Engineer: I have a nanobody against an RNA-guided endonuclease, a TnpB family protein from unclassified Exiguobacterium, and the sequence may be only one domain of it. Both chains are numbered sequentially as shown, not by an antibody scheme.
Target sequence: MLKGYKYRLHPTAAQAEFLVRTIGCARFVYNKLLEDRIKIREEAKAGTGPKRKLPTPASYKPLFPFLAEADSLALANAKLHLDAAFAKFFAGTAGFPVFKSRRKARASYTTNNQHGTIRIEGDRVRLPKVGFIRFTQHRIFDGEIRSATVSMTKTGKFFVSLLVEQPDE
Starting nanobody: QVQLQESGGGLVQPGGSLRLSCAASGSTVDDSDVGWYRQAPGKQREPVAISLDNGVTFYAEPVKGRFTISRDNAQNKVYLQMNSLKPEDTAVYYCWLRSSVRGSTSWGQGTQVTVSS

Modelled complex:
């Protein structure tokens, strides 16, 4: 079974800067992929220019090298989130995907556990690239951490939601 | 439509300073990712300084500590303060804006910066 556990993070100033950077980069990639997807569709309808394939998050790095400073799995997850938004649109259960603005969108990114890149040790949780961050664990769980979603409130507080695979009871 | 107009380029001696300005219309700078790119003769356009819409900044390694990107949301402008200029900073500098609301990417026409003694 999969269950989410949400905890308060207490990053250092340097860690907070990394988290904010990755949040911004994930939103940038989501929006840039949507822009390009719309442009590619319009080019195909008009018959203008060479046929283009959809870009990958990694393909943006030469022109947008600031993306290399973020958690790269957050960039990959931004594409998966856009893919899911289009799947819902084509299924008729949601409208056409919309661009995420700073004012409207949740300030968050999602990353994945790859052979222990997300784990808990004492009062700290390890996240990819940023390392161990102090957190308040008010609940203890058993199971395998699959992914983490980092979020920031409008008042600058940070949280992590861990998606945990647990044995059936 | 988003339009970008650069100003503030010119000829300056090594060690000098310039401040580039970019006036935006058709989109708000506050809701946008903004930046400056440059293209030297015979080279590809490269990023110089970028400010994401959440305030995160990026600086290319050759300009770190010498250049500063900033915004004026009230006047809808983006600035690049360039200090301690070197001959290798000689390029056409382009304002860049990506609107999170409109989903569009826009470039200015560019302003020439020449650093020469």
């Amino acid at each position: 079974m999969l269950k989410g556990y949400k905890y308060r993070l207490h990053p250092t100033a340097a860690q907070a800067e990394f988290l904010v950077r990755t949040i911004g980069c994930a939103r940038f990639v989501y929006n840039k992929l949507l822009e390009d997807r719309i442009k590619i569709r319009e080019e195909a309808k008009a018959g203008t220019g060479p046929k283009r394939k959809l870009p990958t998050p990694a393909s943006y790095k030469p022109l947008f090298p600031f993306l290399a400073e973020a958690d790269s799995l957050a960039l990959a997850n931004a594409k998966l989130h856009l893919d899911a938004a289009f799947a819902k649109f084509f299924a008729g259960t949601a409208g056409f995907p919309v661009f995420k603005s700073r004012r409207k969108a949740r300030a968050s990114y999602t990353t994945n556990n790859q052979h222990g890149t997300i784990r808990i040790e004492g009062d700290r949780v390890r996240l990819p690239k940023v390392g161990f961050i102090r957190f308040t664990q008010h609940r203890i769980f058993d199971g395998e951490i699959r992914s983490a979603t980092v979020s920031m409130t409008k008042t600058g507080k940070f949280f992590v939601s861990l998606l945990v695979e647990q044995p059936d009871e | 439509q988003v339009q970008l107009q650069e100003s503030g380029g010119g000829l300056v001696q090594p060690g000098g300073s310039l401040r580039l300005s970019c006036a935006a219309s058709g989109s708000t700078v506050d809701d946008s990712d903004v930046g400056w790119y440059r293209q030297a003769p015979g080279k590809q356009r490269e990023p110089v300084a970028i400010s994401l819409d959440n305030g995160v900044t990026f600086y290319a390694e050759p300009v770190k500590g010498r250049f500063t990107i900033s915004r004026d949301n009230a006047q809808n402008k983006v600035y690049l303060q360039m200090n301690s200029l070197k001959p290798e900073d000689t390029a056409v500098y382009y304002c860049w804006l990506r609107s999170s609301v409109r989903g569009s990417t826009s470039w200015g026409q560019g302003t020439q910066v020449t650093v020469s003694s």
How does the starting design sit?

Analyst: All three CDRs meet a helical face of the target and a nearby basic loop. In CDR1, D30 and D31 face target R102 and R103. In CDR2, D53 pairs with target R27, N54 holds the backbone of V20, and I50, L52 and F58 pack on F66. In CDR3, W96 packs on F28 and F64, while R98 pairs with E35. These structures are computed, and each effect comes from comparing a prediction model's interface scores; nothing here is measured.

Engineer: Start with CDR1. Is the D30→E mutant worth synthesizing if my goal is tighter predicted binding?

Analyst: D30 forms salt bridges with target R102 and R103, plus a backbone H-bond to R102. Probably not worth it: the mutant is predicted to bind worse, so the start remains the incumbent. E30 keeps both salt bridges but loses the backbone H-bond, and R98 loses its packing on E35. Since the charge is unchanged, the lost contacts are the likelier cause.

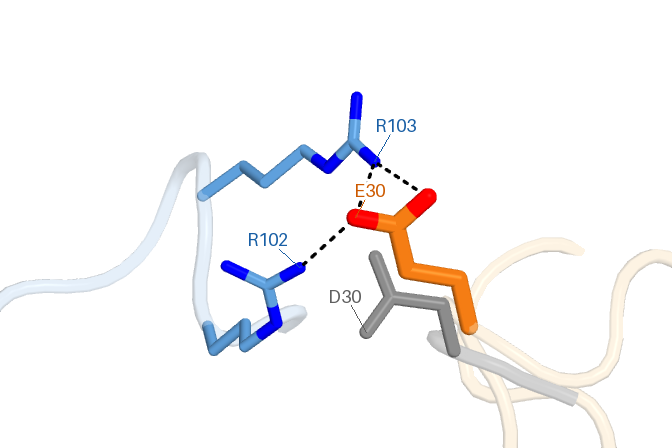
D30→E, with the old side chain in gray, the new one in orange and target residues R102 and R103 in blue. Throughout, dashed lines are the polar contacts of just the one model drawn; a bond that most other predictions lack is treated as absent in the text.

Engineer: Could T57→V in CDR2 boost the binder's predicted affinity for the target?

Analyst: T57 makes a backbone H-bond to target R21. No, the substitution is predicted to weaken binding, and the incumbent stays. V57 has no lasting contact with the target. Valine still has a backbone, so the loss suggests a local shift rather than a missing side-chain bond.

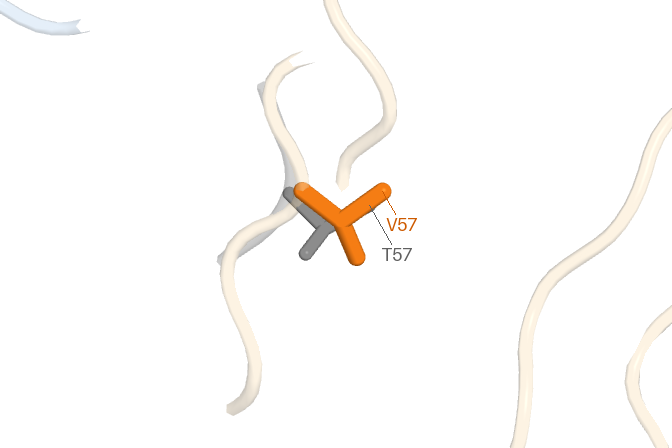
T57→V, with no target residue close enough to be drawn.

Engineer: I hope you don't mind my asking, but does combining S100→N and T105→E in CDR3 reduce how well the binder is predicted to hold onto the target?

Analyst: S100 only skims target N31, F99, K100 and S101, while T105 H-bonds to E35, partly through its backbone. No, the hold is predicted to become firmer, and this double mutant is the new incumbent. N100 now H-bonds to N31. E105 forms a salt bridge with K32, though it also sits near E35, which carries the same charge. The added polar contacts may help, but the pair can't be split into separate credits.

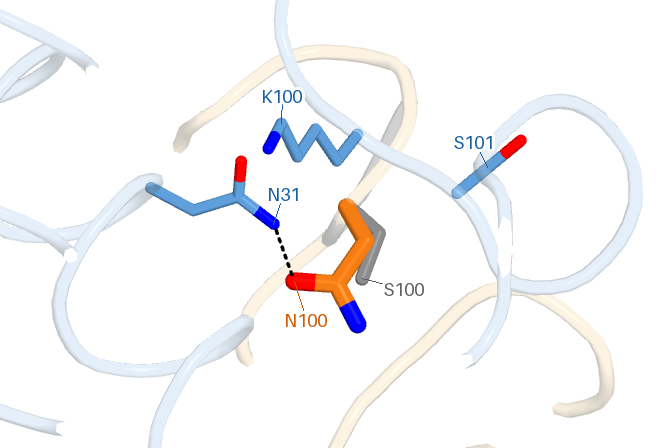
S100→N, with target residues N31, K100 and S101.

Engineer: Is N100→L worth synthesizing on that incumbent, if I want a stronger predicted hold?

Analyst: The residue it replaces, N100, H-bonds to target N31. No, it is predicted to bind far worse, so the incumbent is kept. L100 packs on N31 and S101, and F58 gains contact with C25, but the H-bond is gone. A greasy side chain likely suits these polar neighbors poorly.

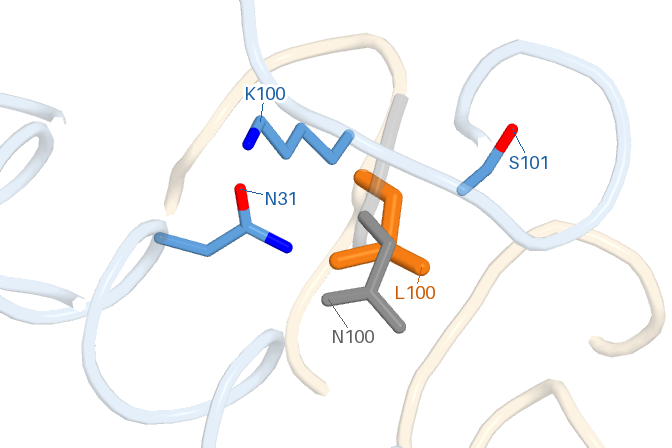
N100→L, with target residues N31, K100 and S101.

Engineer: Could D33→E together with L52→A boost predicted binding to the target?

Analyst: D33 lies only lightly against target F28, while L52 packs on G24 and F66. No, the pair is predicted to weaken binding by a large margin, and the incumbent stands. E33 packs on F28, but A52 keeps only F66. Elsewhere, D53 and T57 lose their backbone H-bonds to R102 and R21, and V56 loses V20. Alanine's smaller greasy surface may contribute, but neither substitution can be blamed alone.

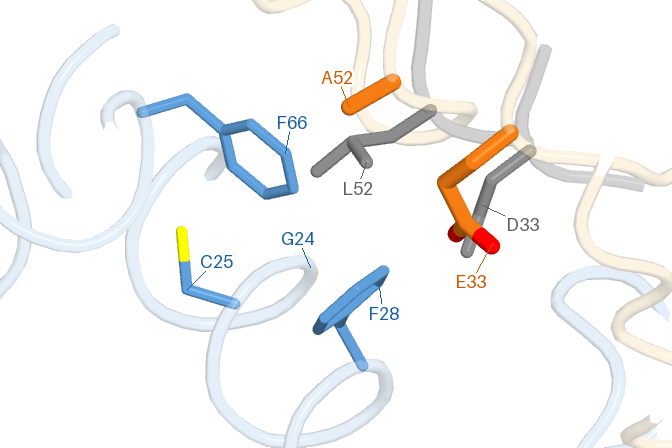
L52→A and D33→E, with target residues G24, C25, F28 and F66.

Engineer: Does D53→R reduce how well the binder is expected to hold on?

Analyst: D53 forms a salt bridge with target R27 and a backbone H-bond to R102. Yes, the hold is predicted to be greatly reduced, and the incumbent remains. The model can't place R53 with confidence, so its new contacts are unknown. Putting a positive charge where a negative one faced arginines likely replaces attraction with repulsion.

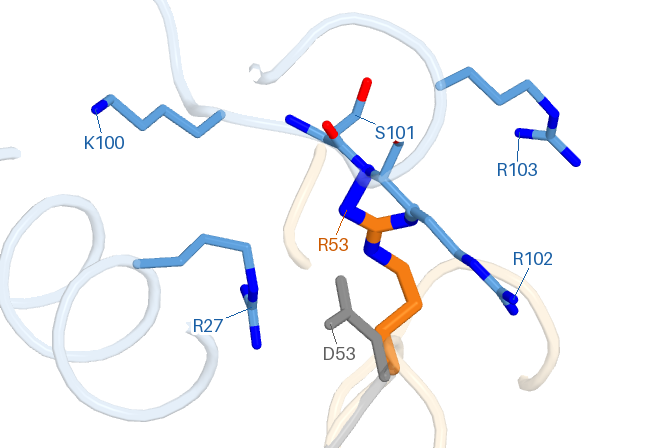
D53→R, with target residues R27, K100, S101, R102 and R103.

Engineer: And D31→I in CDR1, is that mutant worth making for a better predicted hold?

Analyst: D31 forms a salt bridge with target R103. No, it is expected to bind far worse, so the incumbent carries on. I31 finds no lasting contact, D30 loses its salt bridge with R102, and R98 no longer packs on N31. An uncharged, greasy side chain can't pair with arginine, which likely explains part of the drop.

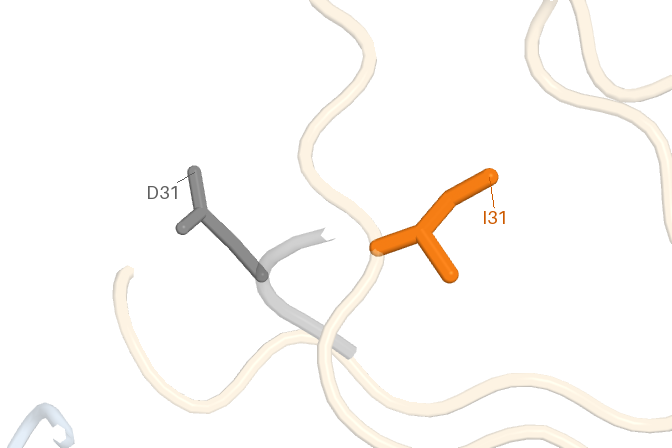
D31→I, with the old binder laid onto the new pose and no target residue close enough to be drawn.

Engineer: Back to position 57. Could T57→A strengthen the predicted binding?

Analyst: T57 still offers its backbone H-bond to target R21. No, binding is predicted to stay level, and the incumbent is unchanged. A57 keeps that H-bond, and F58 gains contact with C25. Taken with T57→V, this suggests that the backbone bond matters more than threonine's hydroxyl.

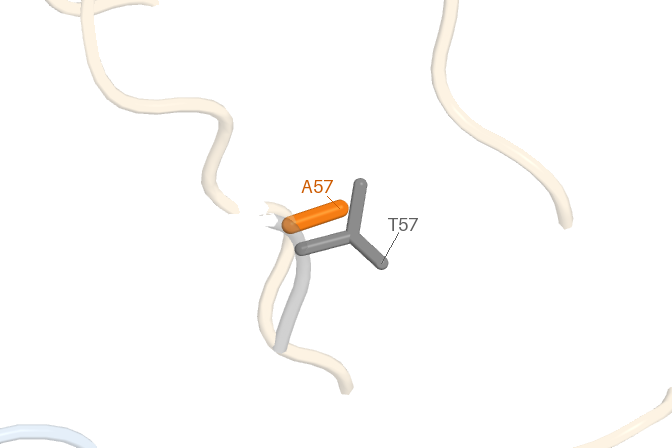
T57→A, with no target residue close enough to be drawn.

Engineer: Would V56→A in CDR2 loosen the binder's predicted hold on the target?

Analyst: V56 packs on target V20 and R21. No, the hold is predicted to become firmer, and V56→A joins the incumbent. A56 touches the same two residues, while L52 and F58 both gain contact with C25. The smaller side chain may let its neighbors settle closer.

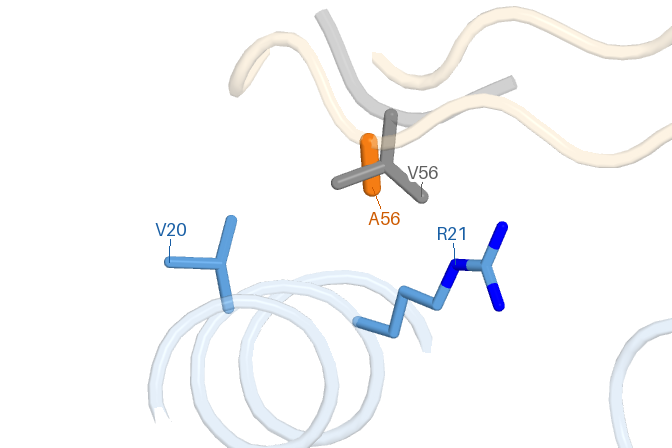
V56→A, with target residues V20 and R21.

Engineer: With the incumbent changed, is D30→E worth synthesizing now?

Analyst: Here D30 has salt bridges with target R102 and R103, but no backbone H-bond to lose. Probably not; predicted binding looks unchanged, and the incumbent keeps D30. E30 packs on R102 and pairs with it, but drops R103. Keeping the negative charge probably preserves most of the attraction.

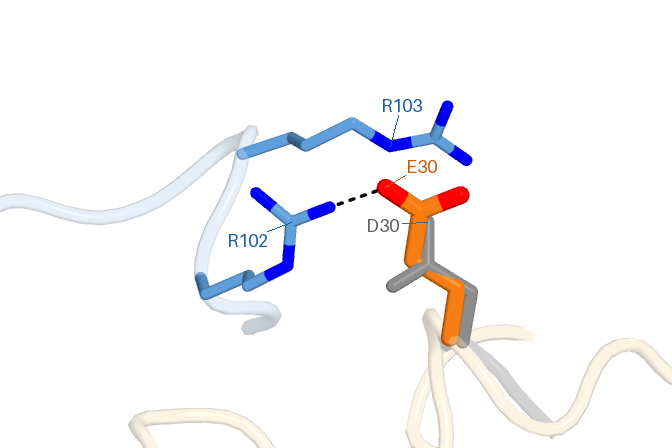
D30→E on the newer incumbent, with target residues R102 and R103.

Engineer: Could N54→D boost the binder's predicted affinity?

Analyst: N54's side chain H-bonds to the backbone of target V20. No, it is expected to weaken binding, so N54 stays in the incumbent. D54 rests only loosely near V20, I23, G24 and R102, and L52 loses C25. D33 does gain a salt bridge with R27, which evidently isn't enough. Losing the H-bond is the likely cost.

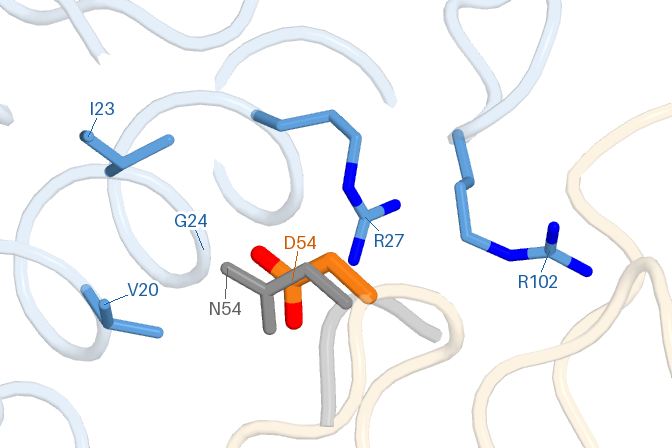
N54→D, with target residues V20, I23, G24, R27 and R102.

Engineer: Does R98→Y in CDR3 weaken the predicted hold? It gives up a charge.

Analyst: R98 packs on target F28, N31 and K32, H-bonds to N31's backbone and forms a salt bridge with E35. No, the hold is predicted to become firmer, and Y98 enters the incumbent. Y98 keeps the packing and the N31 bond, adds packing on E35, and swaps the salt bridge for an H-bond. D33 and N100 also gain contacts with R27, while E105 loses K32 and is no longer close to E35. An aromatic ring with a polar hydroxyl likely suits this mix of greasy and polar residues.

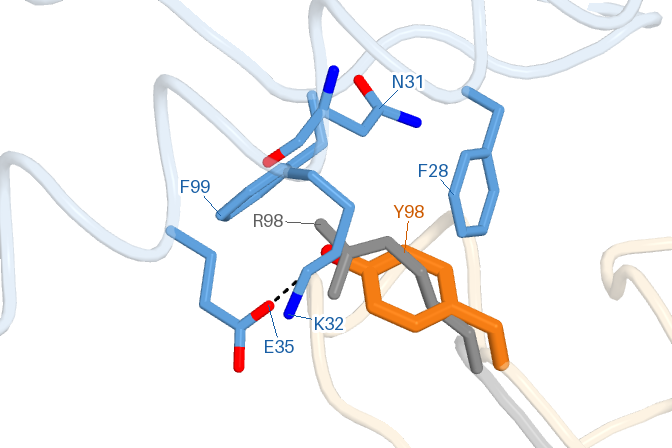
R98→Y, with target residues F28, N31, K32, E35 and F99.

Engineer: Is N100→S worth synthesizing to improve predicted binding?

Analyst: N100 now H-bonds to target R27 and N31 and packs on R27 and S101. Probably not; predicted binding looks unchanged, and the incumbent stays. S100 keeps the R27 H-bond and the S101 packing but loses N31, while D30 gains a backbone H-bond to R102. Staying small and polar seems to be enough here, unlike leucine.

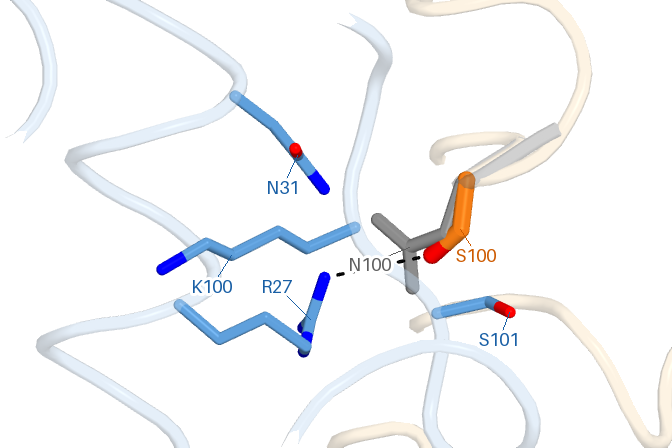
N100→S, with target residues R27, N31, K100 and S101.

Engineer: Could I50→S in CDR2 boost predicted binding?

Analyst: I50 packs on target F66. No, binding is expected to stay level, and the incumbent is kept. S50 still touches F66, though N100 loses its packing on R27. The contacts don't explain why giving up so much greasy surface costs so little.

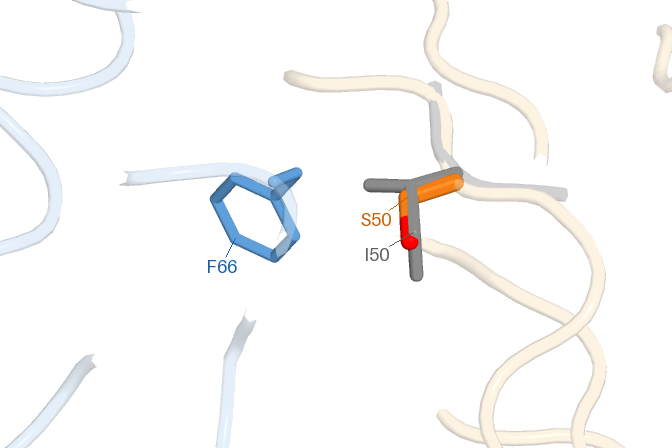
I50→S, with target residue F66.

Engineer: Does A56→Q reduce how well the binder is predicted to hold onto the target?

Analyst: A56 packs on target V20 and R21. Yes, the hold is predicted to weaken, so A56 remains. Q56 keeps that packing and adds an H-bond to R21, yet L52 and F58 lose C25, and D53 loses its packing on R102. The larger side chain probably disturbs its neighbors.

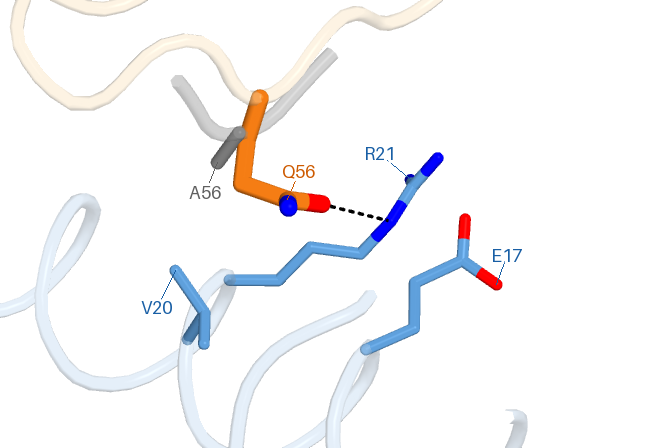
A56→Q, with target residues E17, V20 and R21.

Engineer: Is the Y98→D plus E105→Y mutant worth synthesizing?

Analyst: Y98 packs on target F28, N31, K32 and E35 and H-bonds to N31's backbone and to E35; E105 merely grazes F64. No, the pair is predicted to bind worse, and the incumbent holds. D98 forms a salt bridge with K32 but sits near like-charged E35. Y105 packs on F64, and N100 loses its packing on R27. Losing the aromatic ring at 98 may hurt, but the two effects can't be separated.

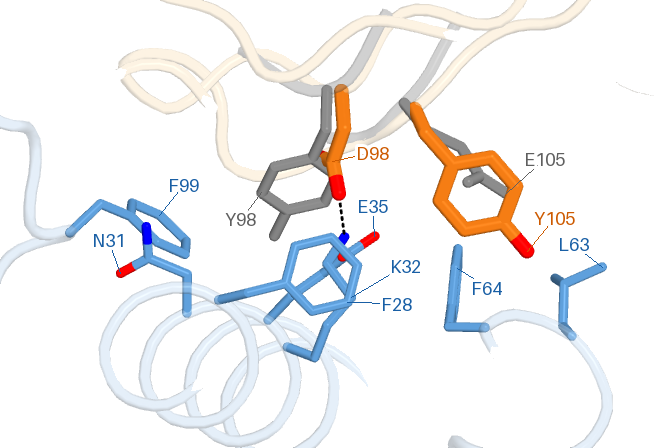
Y98→D and E105→Y, with target residues F28, N31, K32, E35, L63, F64 and F99.

Engineer: So which design finishes on top?

Analyst: The incumbent carrying S100→N, T105→E, V56→A and R98→Y, which is predicted to bind far better than the start.
Final sequence: QVQLQESGGGLVQPGGSLRLSCAASGSTVDDSDVGWYRQAPGKQREPVAISLDNGATFYAEPVKGRFTISRDNAQNKVYLQMNSLKPEDTAVYYCWLYSNVRGSESWGQGTQVTVSS

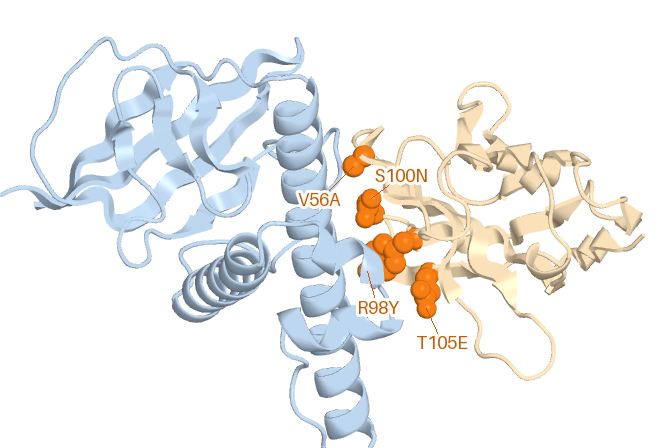
The whole final complex, with the target in pale blue, the binder in pale orange and the side chains that differ from the start as orange spheres.

Engineer: What does this target want from a binder?

Analyst: The predictions favor negative charge facing its arginines. D31 and D53 look important, and replacing them with isoleucine and arginine, respectively, is predicted to be costly. At 30, glutamate is predicted to be neutral or worse depending on the background, so aspartate is the safer choice.

In CDR2, the predictions favor keeping N54 for its H-bond to V20's backbone; aspartate doesn't substitute well. Position 56 favors a small side chain: alanine ranks above both valine and glutamine. Position 57 mainly seems to need its backbone bond to R21, which alanine preserves and valine loses. Position 50 appears to tolerate serine.

In CDR3, tyrosine at 98 is predicted to serve the F28, N31 and E35 region better than arginine, while aspartate there was tried only alongside another change. Position 100 seems to want something small and polar, with asparagine and serine similar and leucine poor.

Some positions stay open. D33 and L52 were changed only together, 105 never alone, and W96, which packs on F28 and F64, not at all. Avoid positive charge facing the arginines, and don't count contacts as proof: several mutants gain one and are still predicted to bind worse.